# Design review: a helical minibinder against a DUF2620 domain protein

The binder covers a largely nonpolar surface on a DUF2620 domain-containing protein from the Terrabacteria group. Helices bearing methionine, isoleucine and leucine form most of it, with polar and glycine-rich loops alongside.

Target sequence: MKIAIGGMQKREMEEAVKKACPEAETIVTTDMGAVPLLKDGRADYYFGACESGGGAAISILIGLMGYGKCCTVCKNGGKPNEEEIRKYVKDGKICFGMTVSNIDGTVPVLMKVLLEQENH

Starting binder, 94 residues: NLEEIEEKIEKLFAEFFKKNKKKFEILIKLILKNEAARKFVEKFMDKMEKLEVKLLKKYKKNSSKGFSEKTVEKQLQKFLKKEEKEMDKVLKKQ

Computed backbone of the complex, before any changes:
Amino acid sequence: MKIAIGGMQKREMEEAVKKACPEAETIVTTDMGAVPLLKDGRADYYFGACESGGGAAISILIGLMGYGKCCTVCKNGGKPNEEEIRKYVKDGKICFGMTVSNIDGTVPVLMKVLLEQENH
Amino acid sequence: NLEEIEEKIEKLFAEFFKKNKKKFEILIKLILKNEAARKFVEKFMDKMEKLEVKLLKKYKKNSSKGFSEKTVEKQLQKFLKKEEKEMDKVLKKQ
């Protein structure tokens, strides 16, 4: 599993991913730099954190990858919802935005769902 | 409400990237090798985030005083039009 990391607090994001799945390959890049990695299959997913969980950080992925590929899995003041994330992954979402304030709460839930999809 | 304006801002930015997809694809190829392209991208992303924060703060403070979604949209469109021209200048030099 190869995860392109953009957005804010990239080191904290990378640490959270590695804690949830030590075998995951992480590619720390910019939001714009993640686009070719996803299109060329050099990354399977994009994770990006920002202040609100959506907004400016994920908008480049939405514009270049399409609304069908992108979602926000945790907004500021909210909690990740495992069932909602399963629906997103089933619908083909591969670009995941989240609030910087809950990387540690969001990444374990997101990784659990993605690992379930990969093992099936 | 605030969630609706956040979604509008996201949509406007996403539509800008979609409109300029080919230009951004060229910029992506250049950012590792070309200082002007890299500086434009870094400054654009920084300005975009700062403008979003500024407009949300103004909306929160002034929505009852006529600072509307239309005002946010107009200011975003003005910003994006200016950045589109700057992007074209950077790409022309390549």
């Amino acid at each position: 599993m190869k995860i392109a990391i953009g957005g804010m607090q990239k080191r904290e994001m990378e640490e959270a991913v590695k804690k949830a799945c030590p075998e995951a390959e992480t590619i720390v890049t910019t939001d714009m730099g993640a686009v070719p990695l996803l299109k060329d299959g050099r990354a399977d997913y994009y994770f990006g954190a920002c202040e609100s969980g959506g907004g400016a950080a994920i908008s480049i992925l939405i514009g270049l990858m399409g609304y069908g590929k992108c979602c926000t899995v945790c907004k500021n003041g909210g909690k990740p919802n495992e069932e909602e994330i399963r629906k997103y992954v089933k619908d083909g979402k591969i670009c995941f935005g989240m609030t910087v304030s809950n990387i540690d709460g969001t990444v374990p839930v997101l990784m659990k769902v993605l690992l379930e999809q990969e093992n099936h | 409400n605030l969630e609706e304006i956040e979604e509008k801002i996201e949509k406007l930015f996403a539509e800008f990237f979609k409109k300029n997809k080919k230009k951004f694809e060229i910029l992506i190829k250049l950012i590792l090798k070309n200082e002007a392209a890299r500086k434009f991208v870094e400054k654009f992303m920084d300005k975009m985030e700062k403008l979003e924060v500024k407009l949300l703060k103004k909306y929160k403070k002034n929505s009852s005083k006529g600072f509307s979604e239309k005002t946010v949209e107009k200011q975003l469109q003005k910003f994006l039009k200016k950045e589109e021209k700057e992007m074209d200048k950077v790409l022309k030099k390549q």

The binder's first helix lies along target Ala56 to Leu64 and reaches Met32, with salt bridges to Lys75 and Lys39. Its second helix meets target Met32, Gly55 and Ala56. Every structure and binding outcome here comes from computation, not measurement. Each variant substitutes binder residues in the baseline, the best design so far, and is compared with it.

Variant 1. With Glu10 to Lys and Ala14 to Leu, the predicted grip on the target is looser than before. Both original residues, in the first helix, rest against target Ile62. The variant has no reliable modelled placement, so crowding by leucine and the reversed charge are only possible causes. The baseline stands.

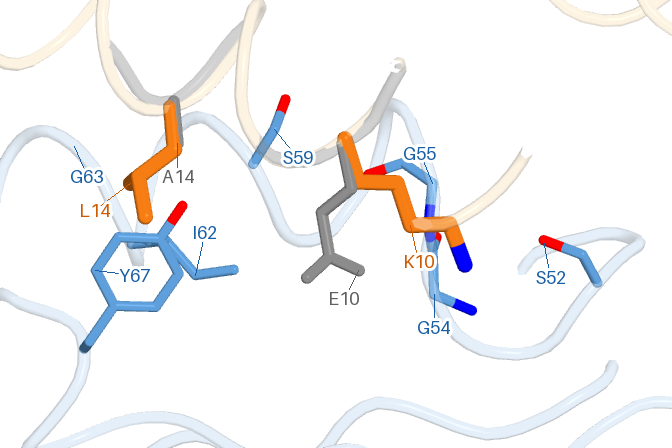
Glu10 to Lys and Ala14 to Leu, overlaid on the earlier pose near target Ser59 and Ile62, with old side chains gray, new ones orange and target residues blue. Dashes in these pictures mark polar contacts in a single prediction; only those that persist from model to model count as bonds in the text.

Variant 2. The binder is altered by Lys11 to Phe, Phe24 to Glu and Met48 to Tyr. Its predicted grip is thereby loosened, and no dependable pose emerges. In the baseline, which stays, Phe24 covers target Met32, Met48 meets target Ala56, and Lys11 grazes target Tyr67. Charge beside methionine or bulk beside alanine could be responsible.

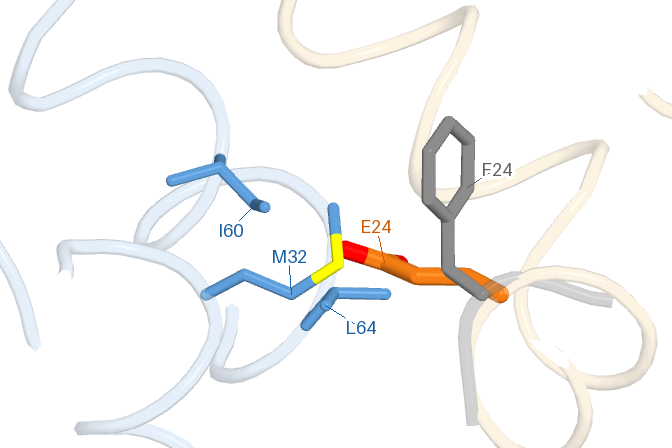
Phe24 to Glu, overlaid on the earlier pose near target Met32, Ile60 and Leu64.

Variant 3. I'd call Phe13 to Gln, Phe24 to Met and Asp46 to Lys neutral for predicted binding. Position 13 trades contact with target Ala56 for a hydrogen bond to Ser59. Met24, still nonpolar, keeps target Met32 and adds Leu64, while position 46 makes no lasting contact either way. None is adopted.

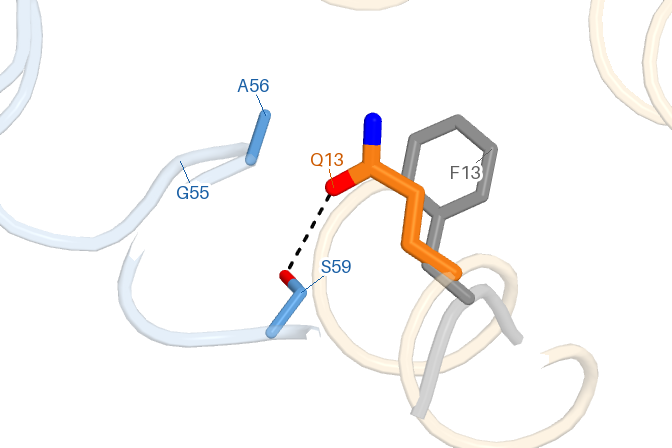
Phe13 to Gln near target Gly55, Ala56 and Ser59.

Variant 4. With Glu10 to Met and Phe13 to Gln, the modelled grip is tighter than before, and this becomes the baseline. Met10 keeps target Ile58 and Ile62 and adds Gly54, while Gln13 again bonds to target Ser59. Replacing a charge beside two isoleucines plausibly helps, though neither substitution is tested alone.

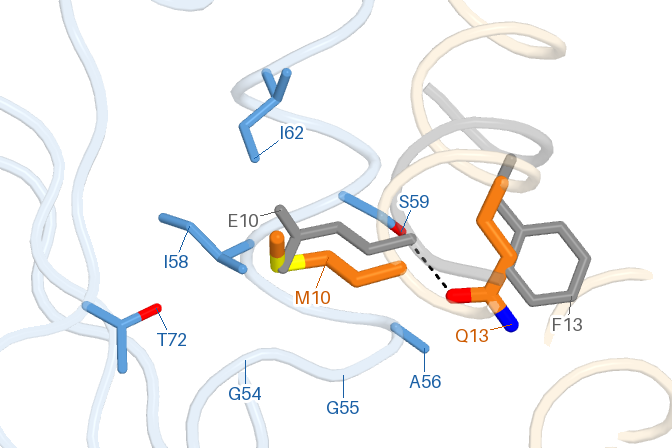
Glu10 to Met and Phe13 to Gln near target Gly54, Ile58, Ser59 and Ile62.

Variant 5. The binder receives Gln13 to Lys and Val41 to Tyr. Its predicted grip weakens, and its placement becomes uncertain. Lysine puts a charge where glutamine bonds to target Ser59, and tyrosine may be too large for the second-helix site against target Met32. Variant 4 remains the baseline.

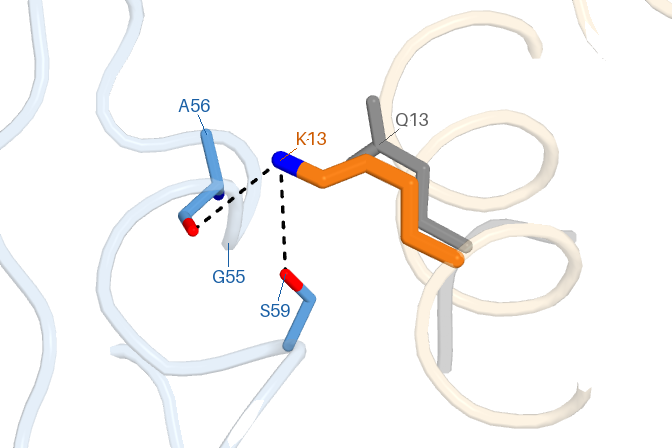
Gln13 to Lys near target Gly55, Ala56 and Ser59.

Variant 6. I'd call Glu3 to Gln, Lys11 to Arg and Met45 to Glu a big winner for predicted binding, and all three carry forward. Met45, in the second helix, touches only target Ile60. Glu45 also reaches Thr30, Asp31 and Met32, hydrogen bonding to the backbone of the last two despite Asp31's like charge. Binder Phe17 gains target Met32 and Leu64 while losing Ser59. Gln3 gives up the salt bridge to target Lys75, and Arg11 still only grazes target Tyr67, so the backbone bonds are the likeliest explanation, though unproven.

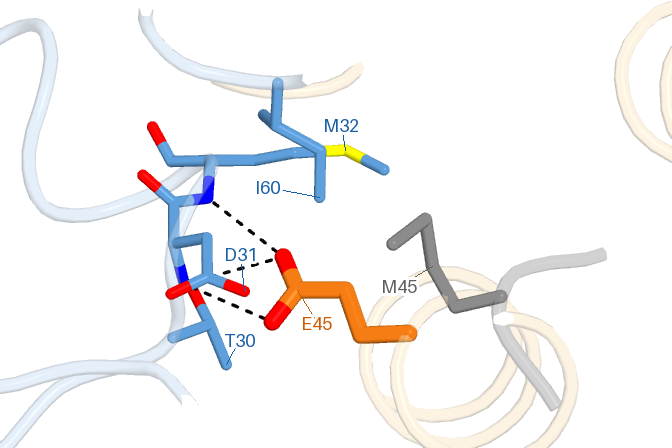
Met45 to Glu near target Thr30, Asp31, Met32 and Ile60.

Variant 7. With Glu7 to Gln and Phe17 to Glu, the predicted grip is much looser. Position 7 has no lasting contact before or after. Phe17, in the first helix, spans target Met32, Ile60, Gly63 and Leu64, whereas glutamate keeps only Ile60. A charge on this nonpolar patch is probably costly. The baseline holds.

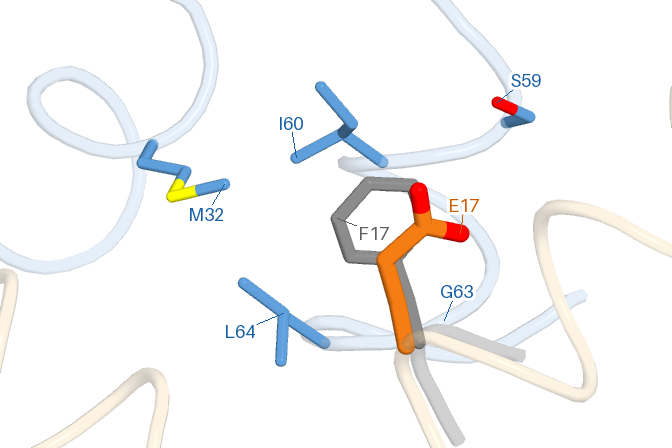
Phe17 to Glu near target Met32, Ile60, Gly63 and Leu64.

Variant 8. The second helix is altered by Phe44 to Ile and Glu49 to Gln. The computed grip stays about as it was, as does the baseline. Ile44 nearly lets go of target Met32. Gln49 keeps target Met8 and Ala56, adds Cys50 and removes a like charge near Asp31. Binder Glu52 loses its backbone bond to target Ala56. These effects may be small or may cancel.

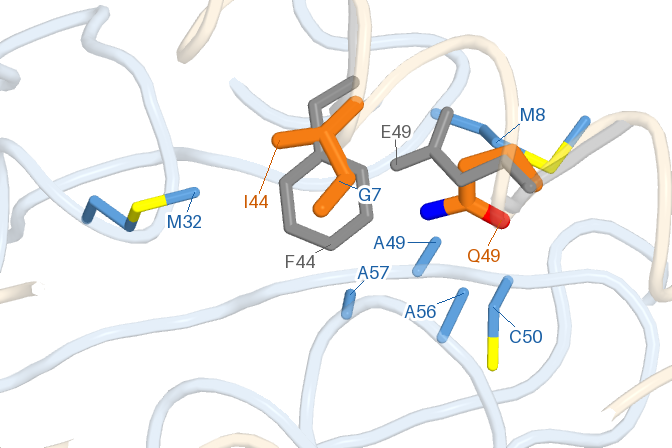
Glu49 to Gln and Phe44 to Ile near target Met8, Met32, Cys50 and Ala56.

Variant 9. I'd call Val41 to Phe and Glu52 to Thr a heavy loser for predicted binding. Glu52 hydrogen bonds to target Ser52 and the Ala56 backbone, and the shorter threonine makes neither bond. Phe41 trades target Thr30 for Ile60, while binder Phe17 loses target Met32. Lost reach and crowding could both contribute. Neither substitution is kept.

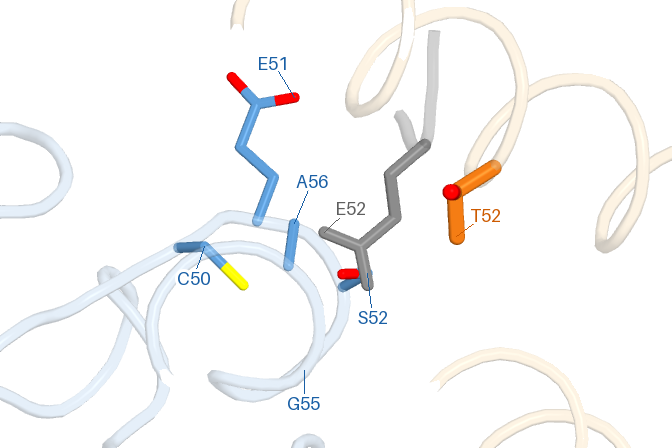
Binder Glu52 to Thr near target Ser52, Gly55 and Ala56.

Variant 10. With Phe17 to Ile and Lys21 to Ser, the expected grip is no tighter or looser than before. Ile17 keeps target Ile60, Gly63 and Leu64 but loses Met32. Ser21 scarcely reaches target Leu64, but removes a positive charge near target Lys39, which may compensate. Binder Glu25's salt bridge to that lysine also disappears. The baseline is unchanged.

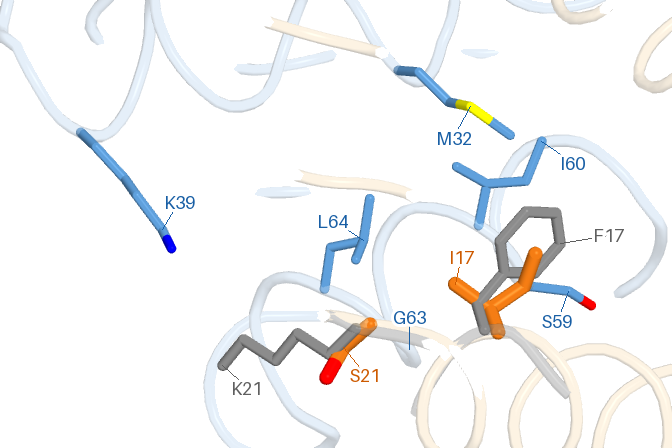
Phe17 to Ile and Lys21 to Ser near target Lys39, Ile60 and Leu64.

Variant 11. The binder takes Phe17 to Leu and Met48 to Phe. Its predicted grip loosens, and both are dropped. Leu17 loses target Met32, while Phe48 retains methionine's contacts with target Ala56 and Ile60. Ile17 has the same partners as Leu17 in a neutral variant, so these contacts alone do not explain the decline.

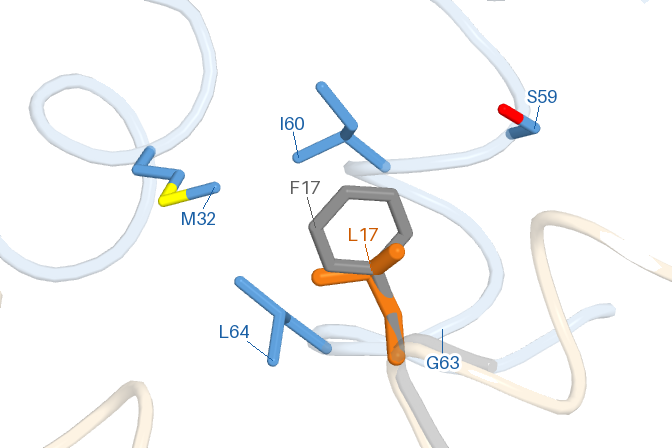
Phe17 to Leu near target Met32, Ile60, Gly63 and Leu64.

Variant 12. I'd call Gln3 to Val and Phe17 to Trp a major loss for predicted binding. Val3 gives up only a faint contact with target Lys75. Trp17 keeps all of phenylalanine's partners and bonds to target Ser59, but binder Gln13 and Ala14 lose their bond and contact there, respectively. The larger ring may displace its neighbours. The baseline stays.

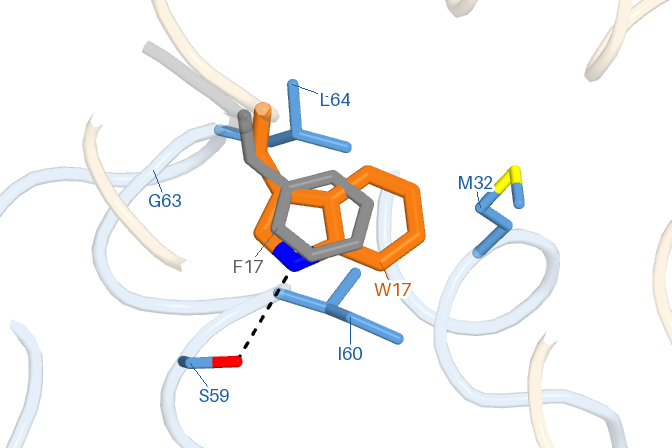
Phe17 to Trp near target Met32, Ser59, Ile60 and Leu64.

Variant 13. With Gln3 to Thr, Glu42 to Gln and Glu45 to Gly, the predicted grip is far looser, with no trustworthy pose. Gln3 and Glu42 only brush target Lys75 and Thr30 in the baseline, which stands. Suspicion falls on glycine, which removes the side chain bonding to the target backbone and tends to destabilize helices.

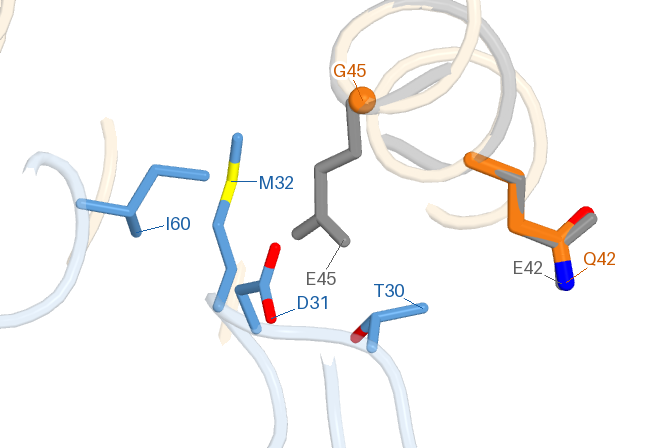
Glu45 to Gly and Glu42 to Gln, overlaid on the earlier pose near target Thr30, Asp31 and Met32.

Variant 14. The binder is changed by Glu42 to Tyr and Met48 to Arg. Its computed grip is sharply loosened, so neither is retained. Tyr42 settles against target Thr30, but Arg48 loses target Ile60, and binder Phe17 and Phe44 both lose target Met32. A long, bulky cation may disturb the shared packing.

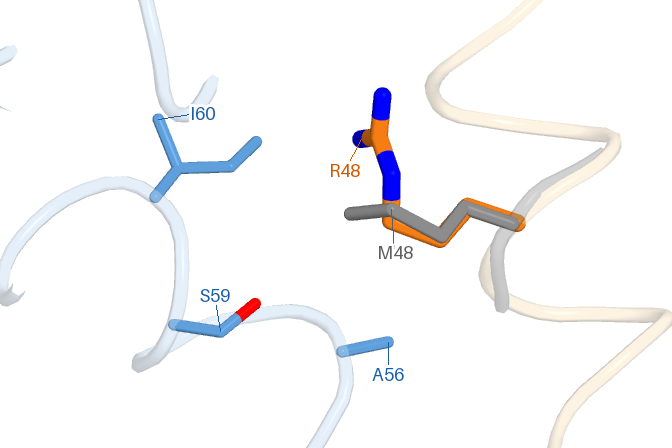
Met48 to Arg near target Ala56, Ser59 and Ile60.

Variant 15. I'd call Glu45 to Pro and Lys60 to Glu a large setback for predicted binding. Proline still touches target Met32 and Ile60, but loses both backbone bonds and may distort the helix. Binder position 60 loses only a glancing contact with target Asn76. This again suggests that Glu45 matters, and the baseline remains.

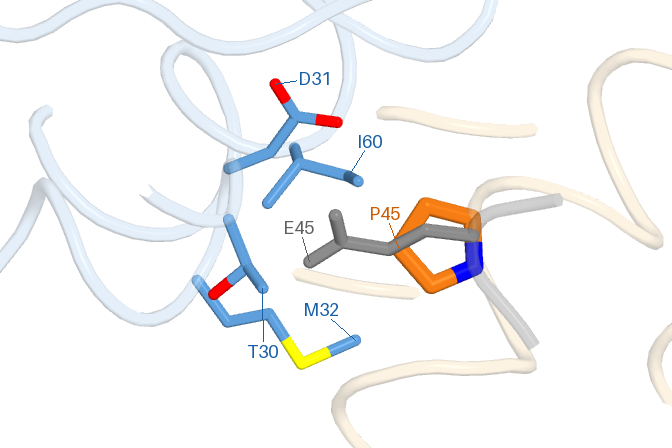
Glu45 to Pro near target Thr30, Asp31, Met32 and Ile60.

Variant 16. With Met48 to Asp and Glu49 to Gln, the modelled grip is about the same, and the baseline is kept. Asp48 loses target Ile60 and scarcely meets Ala56. Gln49 keeps only target Met8 but removes the like charge near Asp31. Binder Gln13's hydrogen bond also goes, so neither that bond nor Met48's packing seems indispensable.

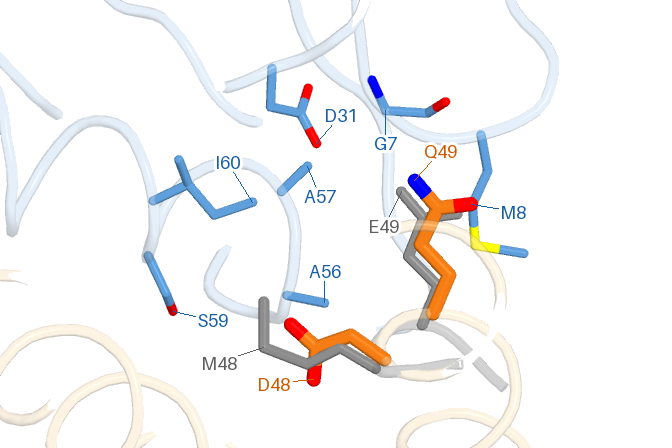
Glu49 to Gln and Met48 to Asp near target Met8, Asp31, Ala56 and Ile60.

Variant 17. The binder is altered by Met10 to Arg, Phe44 to Tyr and Met48 to Phe. Its predicted grip slackens. Arg10 leaves target Gly54 and Ile62 for Gly55 and Ser59, Tyr44 keeps target Met32, and Phe48 loses target Ile60. Charge at 10 or bulk at 48 may be the cause. None carries forward.

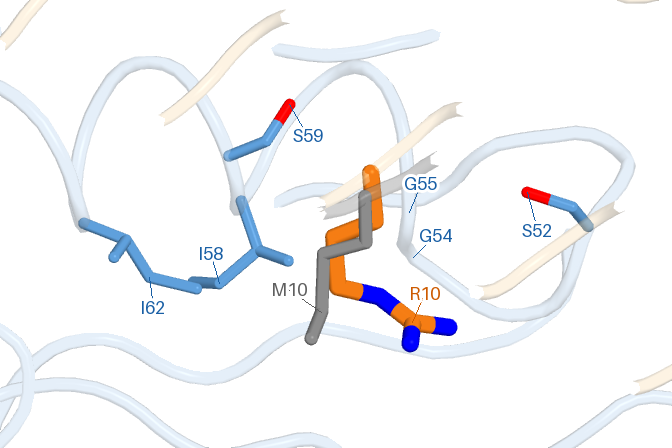
Met10 to Arg near target Gly54, Gly55, Ser59 and Ile62.

Variant 18. I'd call Glu6 to Lys, Ala14 to Ser and Glu42 to Ser a severe loser for predicted binding. Lys6 still meets target Ser52, Ser14 still meets target Ser59 and Ile62, and Ser42 loses a marginal contact with target Thr30. The contacts do not explain so large a drop. The baseline stands.

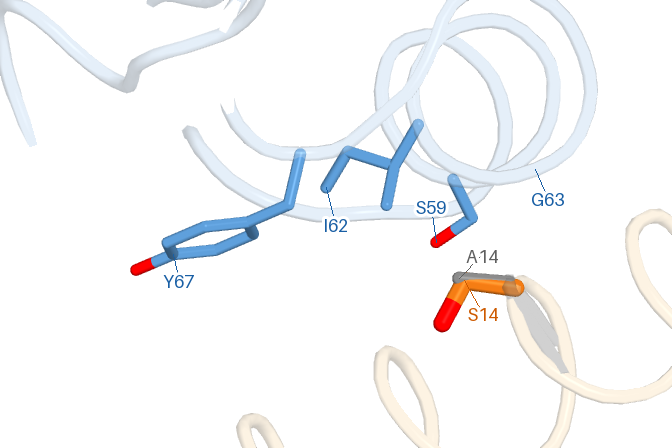
Ala14 to Ser near target Ser59, Ile62 and Gly63.

Variant 19. With Glu7 to Asp and Gln13 to His, the predicted grip is looser, and neither is adopted. Asp7 gains a salt bridge to target Lys75, while binder Glu25 loses its bridge to target Lys39. His13 keeps target Ala56 and Ser59 without the hydrogen bond. Variant 16 tolerates losing that bond, so the cause is unclear.

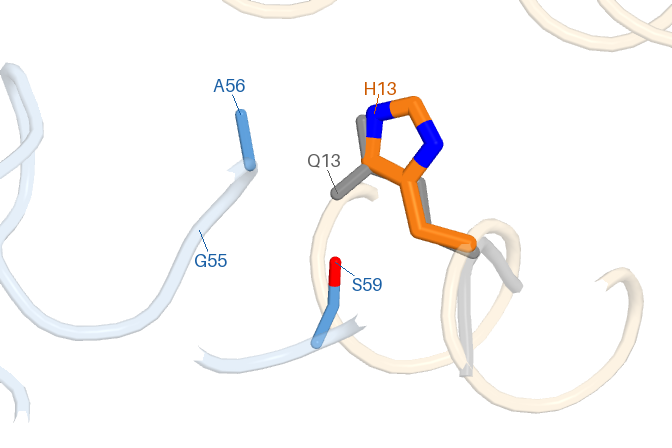
Gln13 to His near target Gly55, Ala56 and Ser59.

The best design is variant 6, predicted to bind far better than the start and with a confidently modelled interface. It carries Glu3 to Gln, Glu10 to Met, Lys11 to Arg, Phe13 to Gln and Met45 to Glu.

Final binder: NLQEIEEKIMRLQAEFFKKNKKKFEILIKLILKNEAARKFVEKFEDKMEKLEVKLLKKYKKNSSKGFSEKTVEKQLQKFLKKEEKEMDKVLKKQ

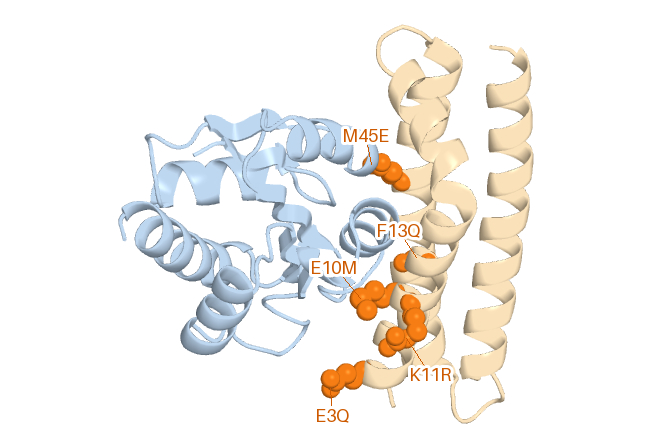
The final complex, with the target pale blue, the binder pale orange and side chains that differ from the start as orange spheres.

The predictions favor nonpolar cover over target Met32, Ile60 and Leu64, centred on binder Phe17 and supported by Phe24, Ile28, Val41 and Phe44. Isoleucine can serve at 17, at least alongside Ser21. Against target Ile62, they favor methionine at binder position 10 and alanine at 14. Around this patch, they favor polar side chains long enough to hydrogen bond: Glu45 to the target backbone at Asp31 and Met32, Glu52 to target Ser52, and Gln13 to target Ser59. The salt bridges to target Lys75 and Lys39 appear dispensable.

Every variant combines substitutions, so the cautions are inferences too. The predictions argue against glutamate or tryptophan at binder position 17, positive charge at 10, lysine or histidine at 13, aromatic rings at 41, aromatic rings or arginine at 48, and glycine or proline at 45.